# Nanobody substitutions against a DUF192 protein

The target is a DUF192 domain-containing protein from Undibacterium.

Target sequence: MPNHLFTKLLVLSCSAIYAHIAIATEPSLKRQQFQIGTNIIDAELALTAEERQRGLMFRESLGENQGMMFQFAHADHYCMWMKNTLIPLSIAFIDEQGKIINIEEMKAHSEETTCAKNKARYALEMNTGWYQQRQIEPGQHIHGLPLDSNKQ

Starting nanobody, numbered sequentially: DVQLVESGGGSVQAGGSLRLSCAASGRTSIGVKSAWFRQAPGKEREFVVAIRWSDGSTSYADSVKGRFTISVDNAKDTVYLQMNSLKPEDTAVYYCAAVYLSGRWAKEFAYWGLGTQVTVSS

Here is the predicted structure of the unmutated complex.
């Protein structure tokens, strides 16, 4: 009876396992307001490569007018997917002048590729249906974006 | 980094067939989409066909529908282009291109091969 229950104090291995369980912490990103028509947006800014590659992965919800603004170092034809992304999202790809290029709806966990249809400098992720419900369409402008003030 | 190497190009008479291969090496991420493009002398590079690795869905340029077939071999990290009923208009350098993702974002078709020549004589 005592030998098979208490022969080895392997309880220490359970403690080591707990040390490897990472608690997912929300990154502390800057936030900013943006505007499309009469709609006010409160977005986290993804400014570094690491922040952009993380995106909204593992987020369980967003407030109605909350989202994430991705800012790329250069305008290009960017593609993305929804891997490790737990909630469905809508995305607007935005050119250097702040004009919406295309808007796409994306399913949670999807490995389908979603791409800008022209060179994008920014992308704005919101809750699914957010753009459609507000009748926001390609060609409209988003305000609050940083300008490239010294460009000739 | 991913390297793409095309092979299988050559010369063939009109109505003939060729099979191109695009082998990927050095990959460190999951392939998402592969494509073939072509460029004839004096013309801009044009899209031929793409395939999504996850579900095998395809998109073909109208000029090649019914004659060309794209496929993948995940075990070999290789994409194939079967070209049948070839026409002189198909003469071009054929380039393999790919999208690889390890996070949320990549440039579309950020990886390109050096190309393989296809010549179709009448």
């Amino acid at each position: 009876m005592p030998n098979h229950l208490f022969t080895k104090l392997l309880v220490l291995s359970c403690s080591a396992i707990y040390a490897h369980i990472a608690i997912a912490t929300e990154p502390s990103l800057k936030r900013q307001q943006f505007q499309i028509g009469t709609n006010i947006i409160d977005a986290e800014l993804a400014l570094t490569a690491e922040e952009r590659q993380r995106g909204l992965m593992f987020r369980e919800s967003l407030g109605e007018n909350q989202g994430m603004m991705f800012q790329f170092a250069h305008a290009d034809h960017y593609c993305m997917w929804m891997k490790n992304t737990l909630i469905p999202l809508s995305i607007a790809f935005i050119d250097e002048q702040g004009k919406i290029i295309n808007i796409e709806e994306m399913k949670a966990h999807s490995e389908e590729t979603t791409c800008a249809k022209n060179k994008a400098r920014y992308a704005l992720e919101m809750n699914t249906g957010w753009y459609q419900q507000r009748q926001i369409e390609p060609g409209q402008h988003i305000h609050g974006l940083p300008l490239d003030s010294n460009k000739q | 980094d991913v390297q793409l190497v095309e092979s299988g190009g050559g010369s063939v008479q009109a109505g003939g067939s060729l099979r191109l291969s695009c082998a990927a090496s050095g990959r460190t991420s999951i392939g998402v989409k592969s494509a073939w493009f072509r460029q004839a002398p004096g013309k801009e590079r044009e899209f031929v066909v793409a395939i999504r690795w996850s579900d095998g869905s395809t998109s073909y340029a109208d000029s090649v529908k019914g004659r060309f077939t794209i496929s993948v071999d995940n075990a070999k990290d290789t994409v194939y282009l079967q070209m049948n009923s070839l026409k002189p208009e198909d003469t071009a350098v054929y380039y393999c291109a790919a999208v690889y993702l390890s996070g949320r974002w990549a440039k579309e078709f950020a990886y390109w091969g050096l190309g393989t020549q296809v010549t179709v004589s009448s």

Every structure and binding verdict here comes from computed predictions, not from measurement.

## The CDR3 loop

The first mutant carries W105V, A106S and K107P in the binder's CDR3. The starting design cannot be placed reliably on the target, so the old residues have no known contacts. What do these substitutions do to predicted binding?

Result: They improve it, and this mutant becomes the incumbent, the design to beat. V105 nestles against target R52, F72, Y78 and M80, and its backbone hydrogen-bonds to Q53. S106 pairs backbone to backbone with target C79, while P107 rests on target D76 and Y78. Smaller side chains may let the loop lie along the target's strand, though no single substitution can be credited.

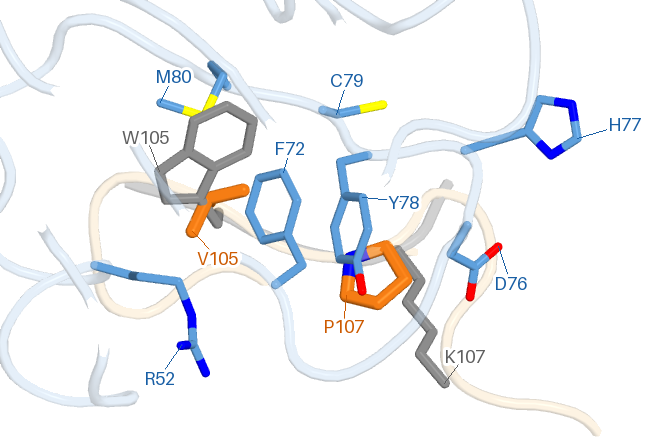
W105V and K107P near target R52, F72, Y78 and M80, with old side chains gray, new ones orange and target residues blue. Only one of the repeated predictions is pictured each time, with dashes for its possible hydrogen bonds; the description keeps to bonds found in a majority of the models.

Binder L101, in CDR3, lies against target W81. How does L101M compare with the incumbent?

Result: It is predicted to outperform it and is kept. M101 touches the same tryptophan, so the contacts do not explain the gain, although flexible methionine may fit the ring more closely.

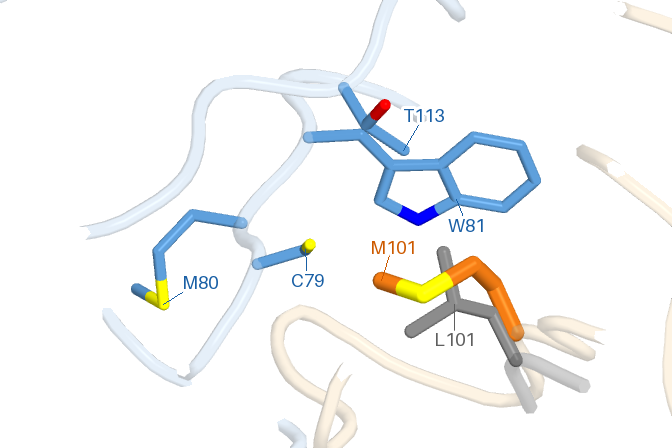
L101M beside target M80 and W81.

## CDR2 and the middle of CDR3

In the binder's CDR2, R52 touches target E112 and S54 has no lasting contact. In CDR3, R104 hydrogen-bonds to target Q53 and W81, leans on Q53, M57 and M80, and forms a salt bridge with E125. Do R52G, S54I and R104I together weaken binding?

Result: Yes, the predicted weakening is large, and no reliable pose remains. Losing R104 is a plausible cause, since isoleucine cannot form its salt bridge, but the other substitutions may contribute.

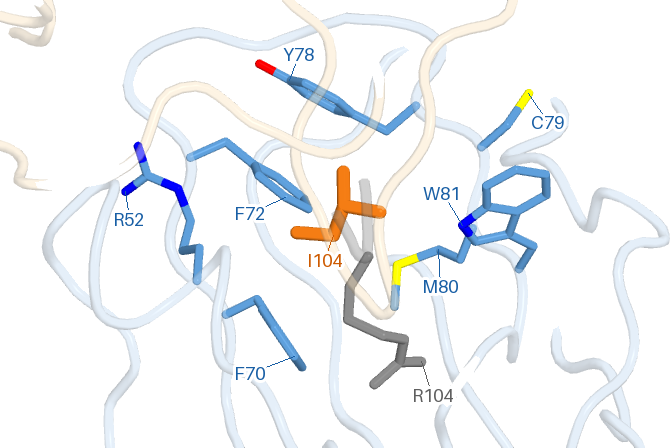
R104I with target F70, F72, M80 and W81.

The backbone of binder G103 hydrogen-bonds to target Q53 and W81, S106 pairs with target C79, and P107 contacts target Y78. Is the combination G103P, S106G and P107R positive, negative or null for affinity?

Result: Strongly negative, by prediction, with the binder's placement now uncertain. Proline restricts the backbone and has no amide hydrogen to donate, while the other two substitutions add flexibility. Any of them could distort the loop.

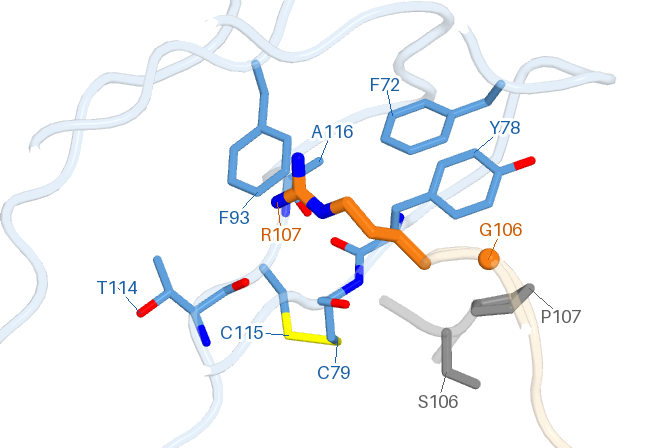
P107R and S106G, overlaid on the earlier pose, near target F72, Y78 and C79.

Binder S106 meets target C79 through its backbone. Is binding lost with S106Y?

Result: Yes, predicted binding declines steeply and the complex has no dependable arrangement. A bulky ring probably cannot fit where the two backbones come so close.

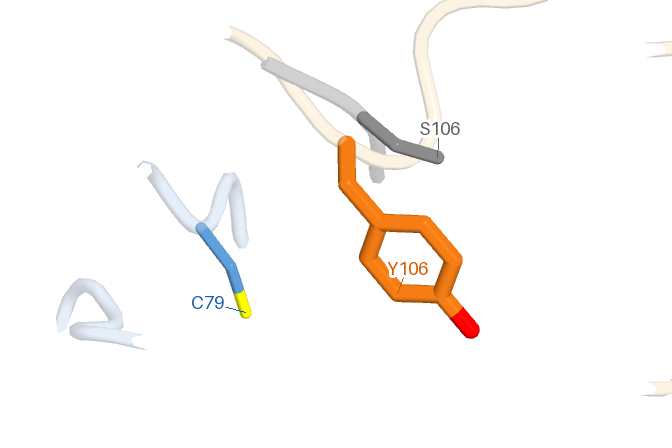
S106Y next to target C79.

Binder R52 touches target E112, G103 bonds to target Q53 and W81, and P107 sits on target Y78. Is a mutant with R52K, G103E and P107F better than, worse than or the same as the incumbent?

Result: Far worse in the prediction, with no trustworthy pose. Glutamate may crowd the space that glycine leaves open, or phenylalanine may upset a shape that proline holds. This mutant cannot separate the effects.

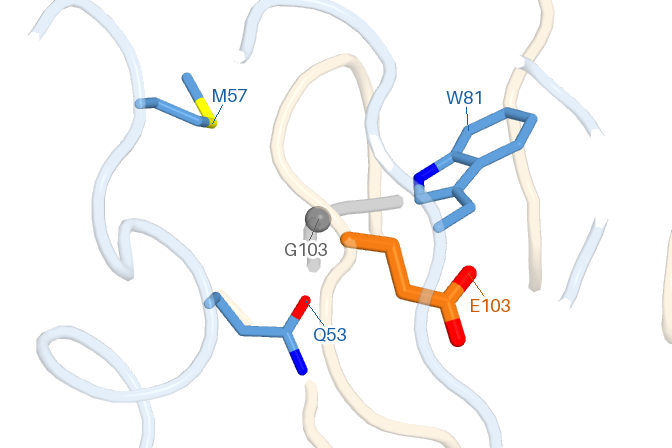
G103E near target Q53, M57 and W81.

Binder I30, in CDR1, touches target W81, and binder R52 touches target E112. V105 sits among target R52, F72, Y78 and M80 and bonds to Q53. What do I30M, R52I and V105T do to binding?

Result: They are predicted to impair it. M30 and I52 make no lasting contacts, T105 keeps only target F72 and M80, and binder R104 loses target M80. Threonine's hydroxyl may suit this largely nonpolar patch poorly, though the losses at 30 and 52 could matter too.

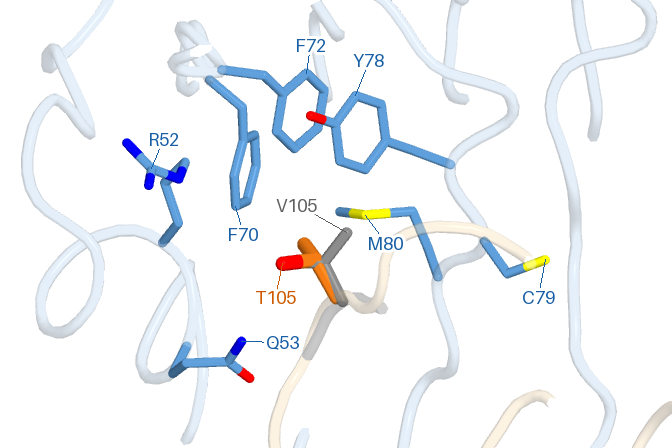
V105T among target R52, F72, Y78 and M80.

Binder R52 lies against target E112. How does R52K alone compare with the incumbent?

Result: It is predicted to roughly match the incumbent, which stays. K52 forms a salt bridge with target E112 without a clear benefit, perhaps because both side chains already offer a positive charge. The earlier failure with G103E and P107F therefore more likely arose in CDR3.

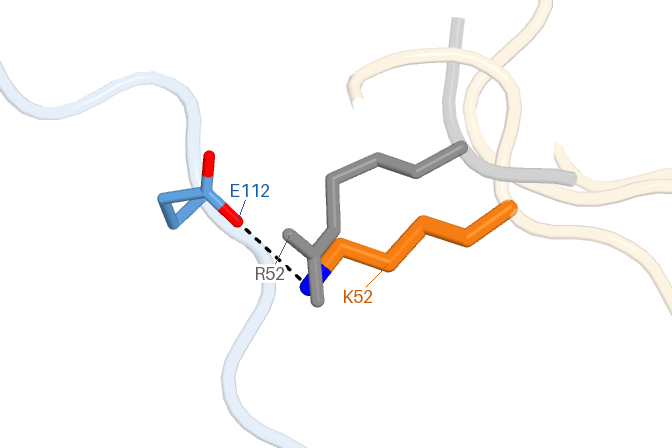
R52K and target E112.

Binder S54 has no regular partner, G103 and R104 both bond to target Q53 and W81, and R104 also reaches target E125. Do S54R, G103E and R104G weaken binding?

Result: Yes, severely in the model, which no longer settles on a pose. The mutant removes a positive side chain from beside target E125 and adds a negative one at the neighboring position, a likely but unisolated cause.

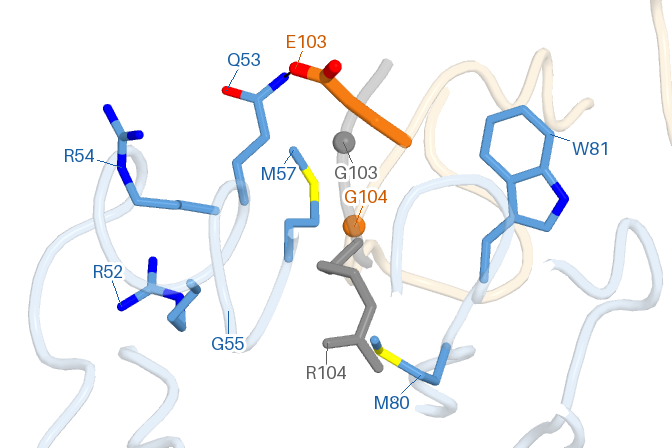
R104G and G103E near target Q53, M57, M80 and W81.

Binder R104 combines hydrogen bonds, contact with target M57 and M80, and the salt bridge to target E125. Is R104L on its own positive, negative or null for affinity?

Result: The predicted effect is strongly negative, and the binder cannot be placed with confidence. Leucine offers nonpolar surface but lacks arginine's reach, charge and side-chain hydrogen bonding, which this site appears to need.

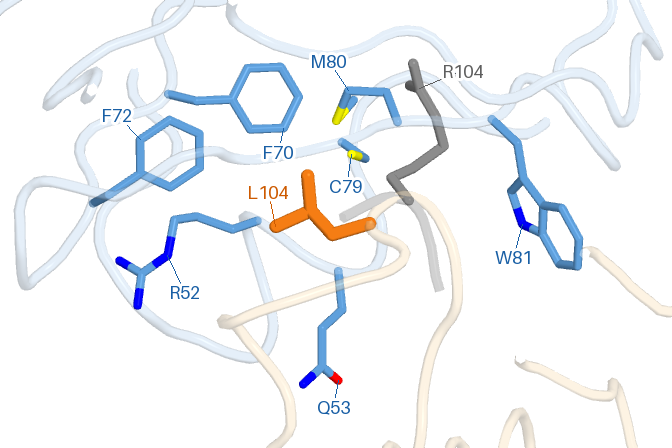
R104L with target Q53, F70, M80 and W81.

Binder S106 pairs with the backbone of target C79. Is binding lost with S106L?

Result: Yes, predicted binding declines, though less than with tyrosine. L106 keeps the pairing and V105 gains target F70, but V105 and P107 both lose target Y78, and G103 loses its bond to target Q53. The larger side chain seems to shift the loop.

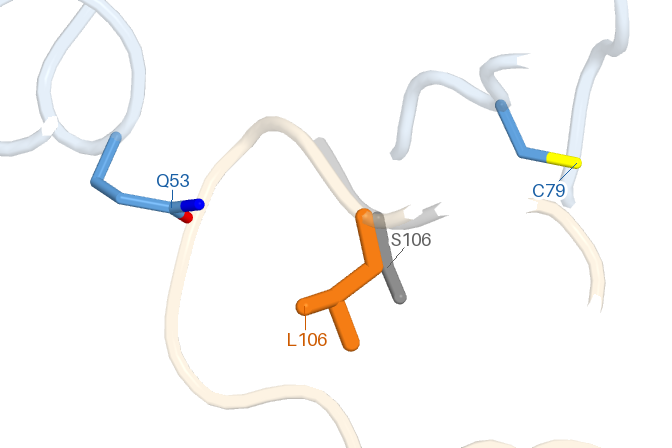
S106L near target Q53 and C79.

## CDR3's flanks and center

Binder R52 touches target E112, and Y100 in CDR3 has no persistent contact. Binder E108 pairs with the backbone of target H77 and touches C79. Is a mutant with R52K, Y100R and E108L better, worse or the same?

Result: Better, as computed, and all three are carried forward. K52 forms its salt bridge, R100 finds no steady partner, and L108 keeps the old contacts while also leaning on target H77. R52K alone was neutral, so leucine's added nonpolar contact is a plausible source of the gain, but Y100R may help indirectly.

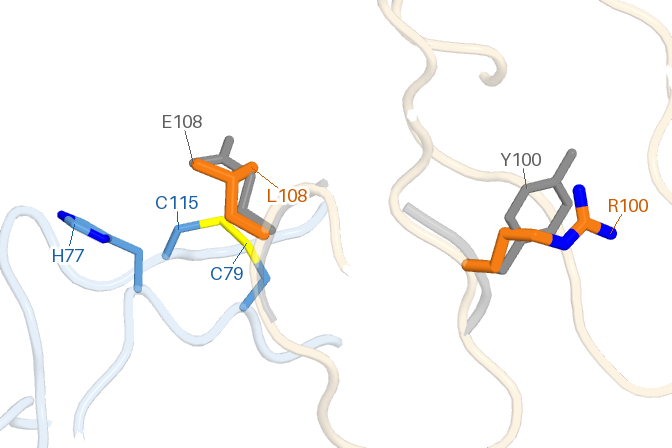
E108L and Y100R with target H77, C79 and C115.

Binder R104 still engages target Q53, M57, W81 and E125. What does R104F do to binding?

Result: It greatly impairs predicted binding and leaves the pose unresolved. Like leucine, an aromatic ring cannot complement the charge of target E125, so size alone is apparently not enough.

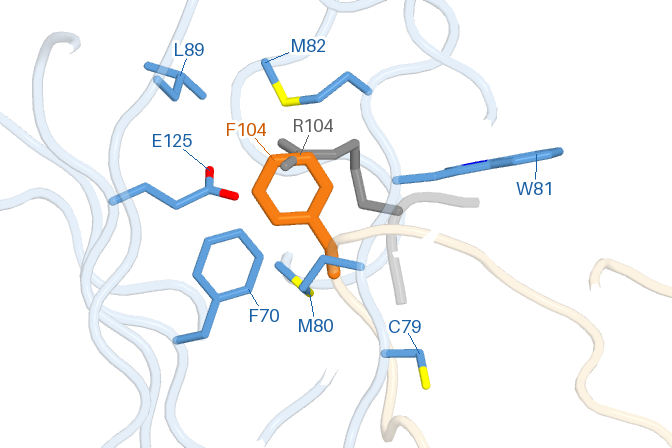
R104F, overlaid on the earlier pose, near target M80, W81 and E125.

Binder I30 now lacks a consistent contact, R104 bridges to target E125, and L108 lies on target H77 and C79. How does a mutant with I30Q, R104W and L108Y compare with the incumbent?

Result: It is predicted to underperform by a wide margin, without a credible pose. Removing arginine could account for this, as in the single mutants, so little is learned about positions 30 and 108.

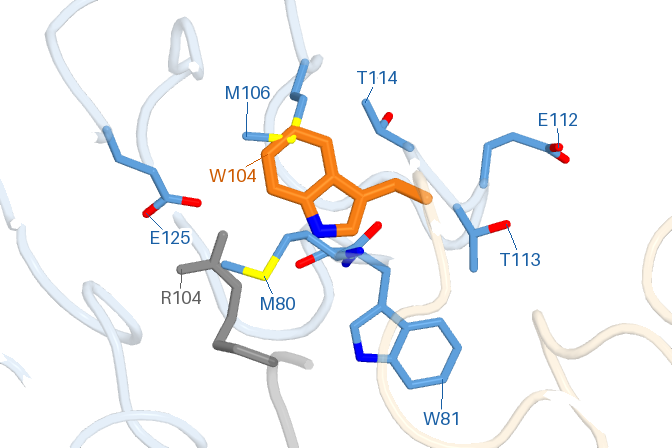
R104W, overlaid on the earlier pose, near target M80, W81 and E125.

Binder M101 now rests on both target M80 and W81. Does M101W weaken binding?

Result: Yes, the predicted drop is large. W101 keeps both contacts and adds target C79, while binder S54 loses a hydrogen bond to target E112. The contacts hardly explain so large a fall, but the rigid ring may fit less comfortably than leucine or methionine.

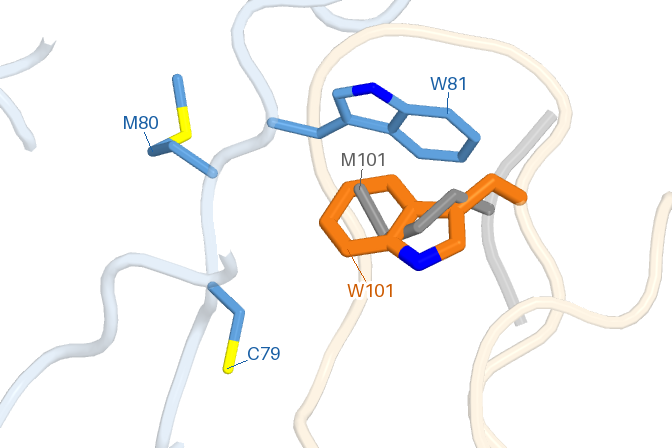
M101W against target C79, M80 and W81.

## CDR1 and CDR3

Binder K33, in CDR1, hydrogen-bonds to target T113. Is K33G positive, negative or null for affinity?

Result: Negative, according to the prediction. G33 has no lasting contact with the target. The missing bond may be responsible, and glycine may also loosen CDR1.

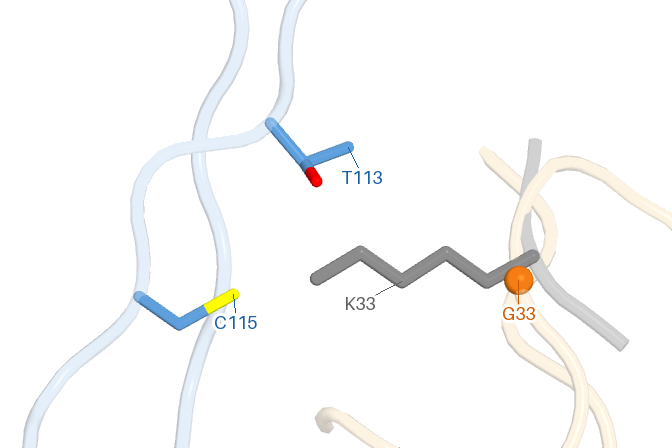
K33G near target T113 and C115.

Binder V99, near the start of CDR3, makes no sustained contact with the target. Is binding lost with V99L?

Result: No, predicted binding improves, and this mutant becomes the incumbent. L99 reaches target C79 and T113, probably filling space that valine is too short to occupy. Binder S54 again loses its bond to target E112, which suggests that bond is dispensable.

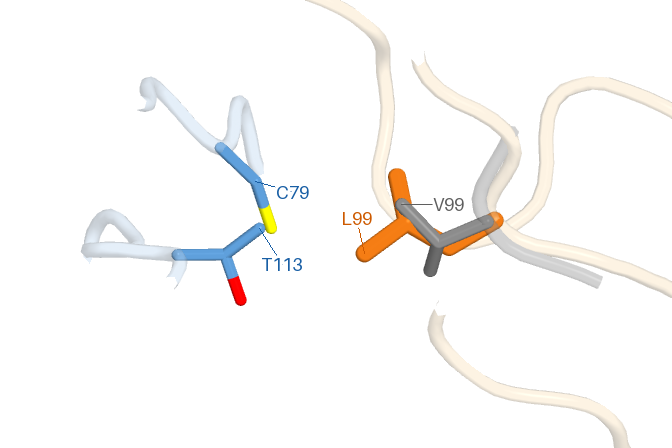
V99L with target C79 and T113.

Binder K33 now only grazes target T113 and C115. G103 and R104 keep their bonds to target Q53 and W81, and R104 its salt bridge to target E125. Is a mutant with K33R, G103V and R104Y better, worse or the same?

Result: Much worse, as modelled, with no convincing placement. This agrees with every other replacement of R104, although valine at 103 could also crowd the loop.

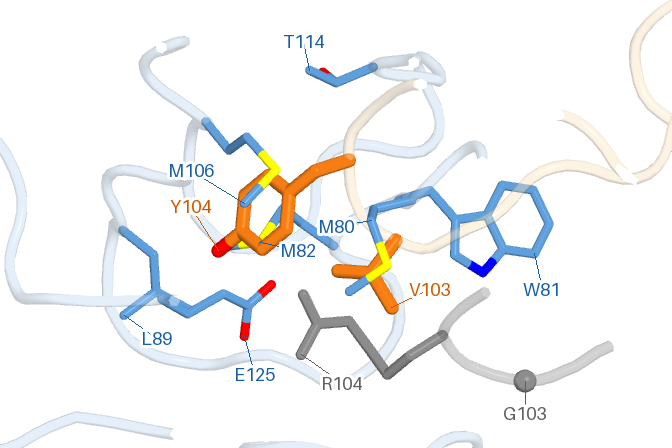
R104Y and G103V, overlaid on the earlier pose, near target M80, W81 and E125.

## The whole interface

The best design overall is the V99L mutant, which also carries R52K, Y100R, L101M, W105V, A106S, K107P and E108L. It has a confidently modelled interface and is predicted to bind far better than the start.

Final sequence: DVQLVESGGGSVQAGGSLRLSCAASGRTSIGVKSAWFRQAPGKEREFVVAIKWSDGSTSYADSVKGRFTISVDNAKDTVYLQMNSLKPEDTAVYYCAALRMSGRVSPLFAYWGLGTQVTVSS

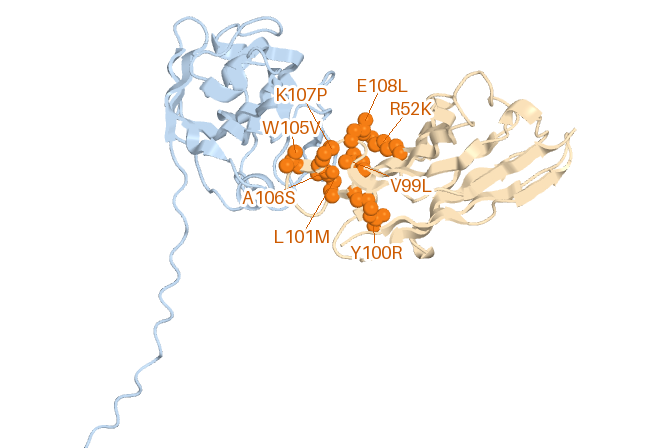
The final complex, with the target pale blue, the binder pale orange and the side chains that differ from the start as orange spheres.

The predictions favor a CDR3 that runs along target H77 to W81, held by backbone hydrogen bonds. Arginine at binder 104 is the clearest requirement, linking target Q53, M57, W81 and E125. Glycine at 103 appears in every well-placed design, though it was never replaced alone. Position 106 does better with small serine than with leucine or tyrosine.

Around this core, the models favor moderately sized nonpolar side chains on the binder: L99 against target C79 and T113, M101 on M80 and W81, V105 among R52, F72, Y78 and M80, P107 on Y78, and L108 on H77 and C79. Support for the last three comes only from combined substitutions. At the edges, binder I30 and V32 touch target W81 and T113 respectively, and either lysine or arginine at binder 52 suits target E112.

The predictions argue against uncharged replacements at binder 104, bulk at 106, tryptophan at 101 and glycine at 33.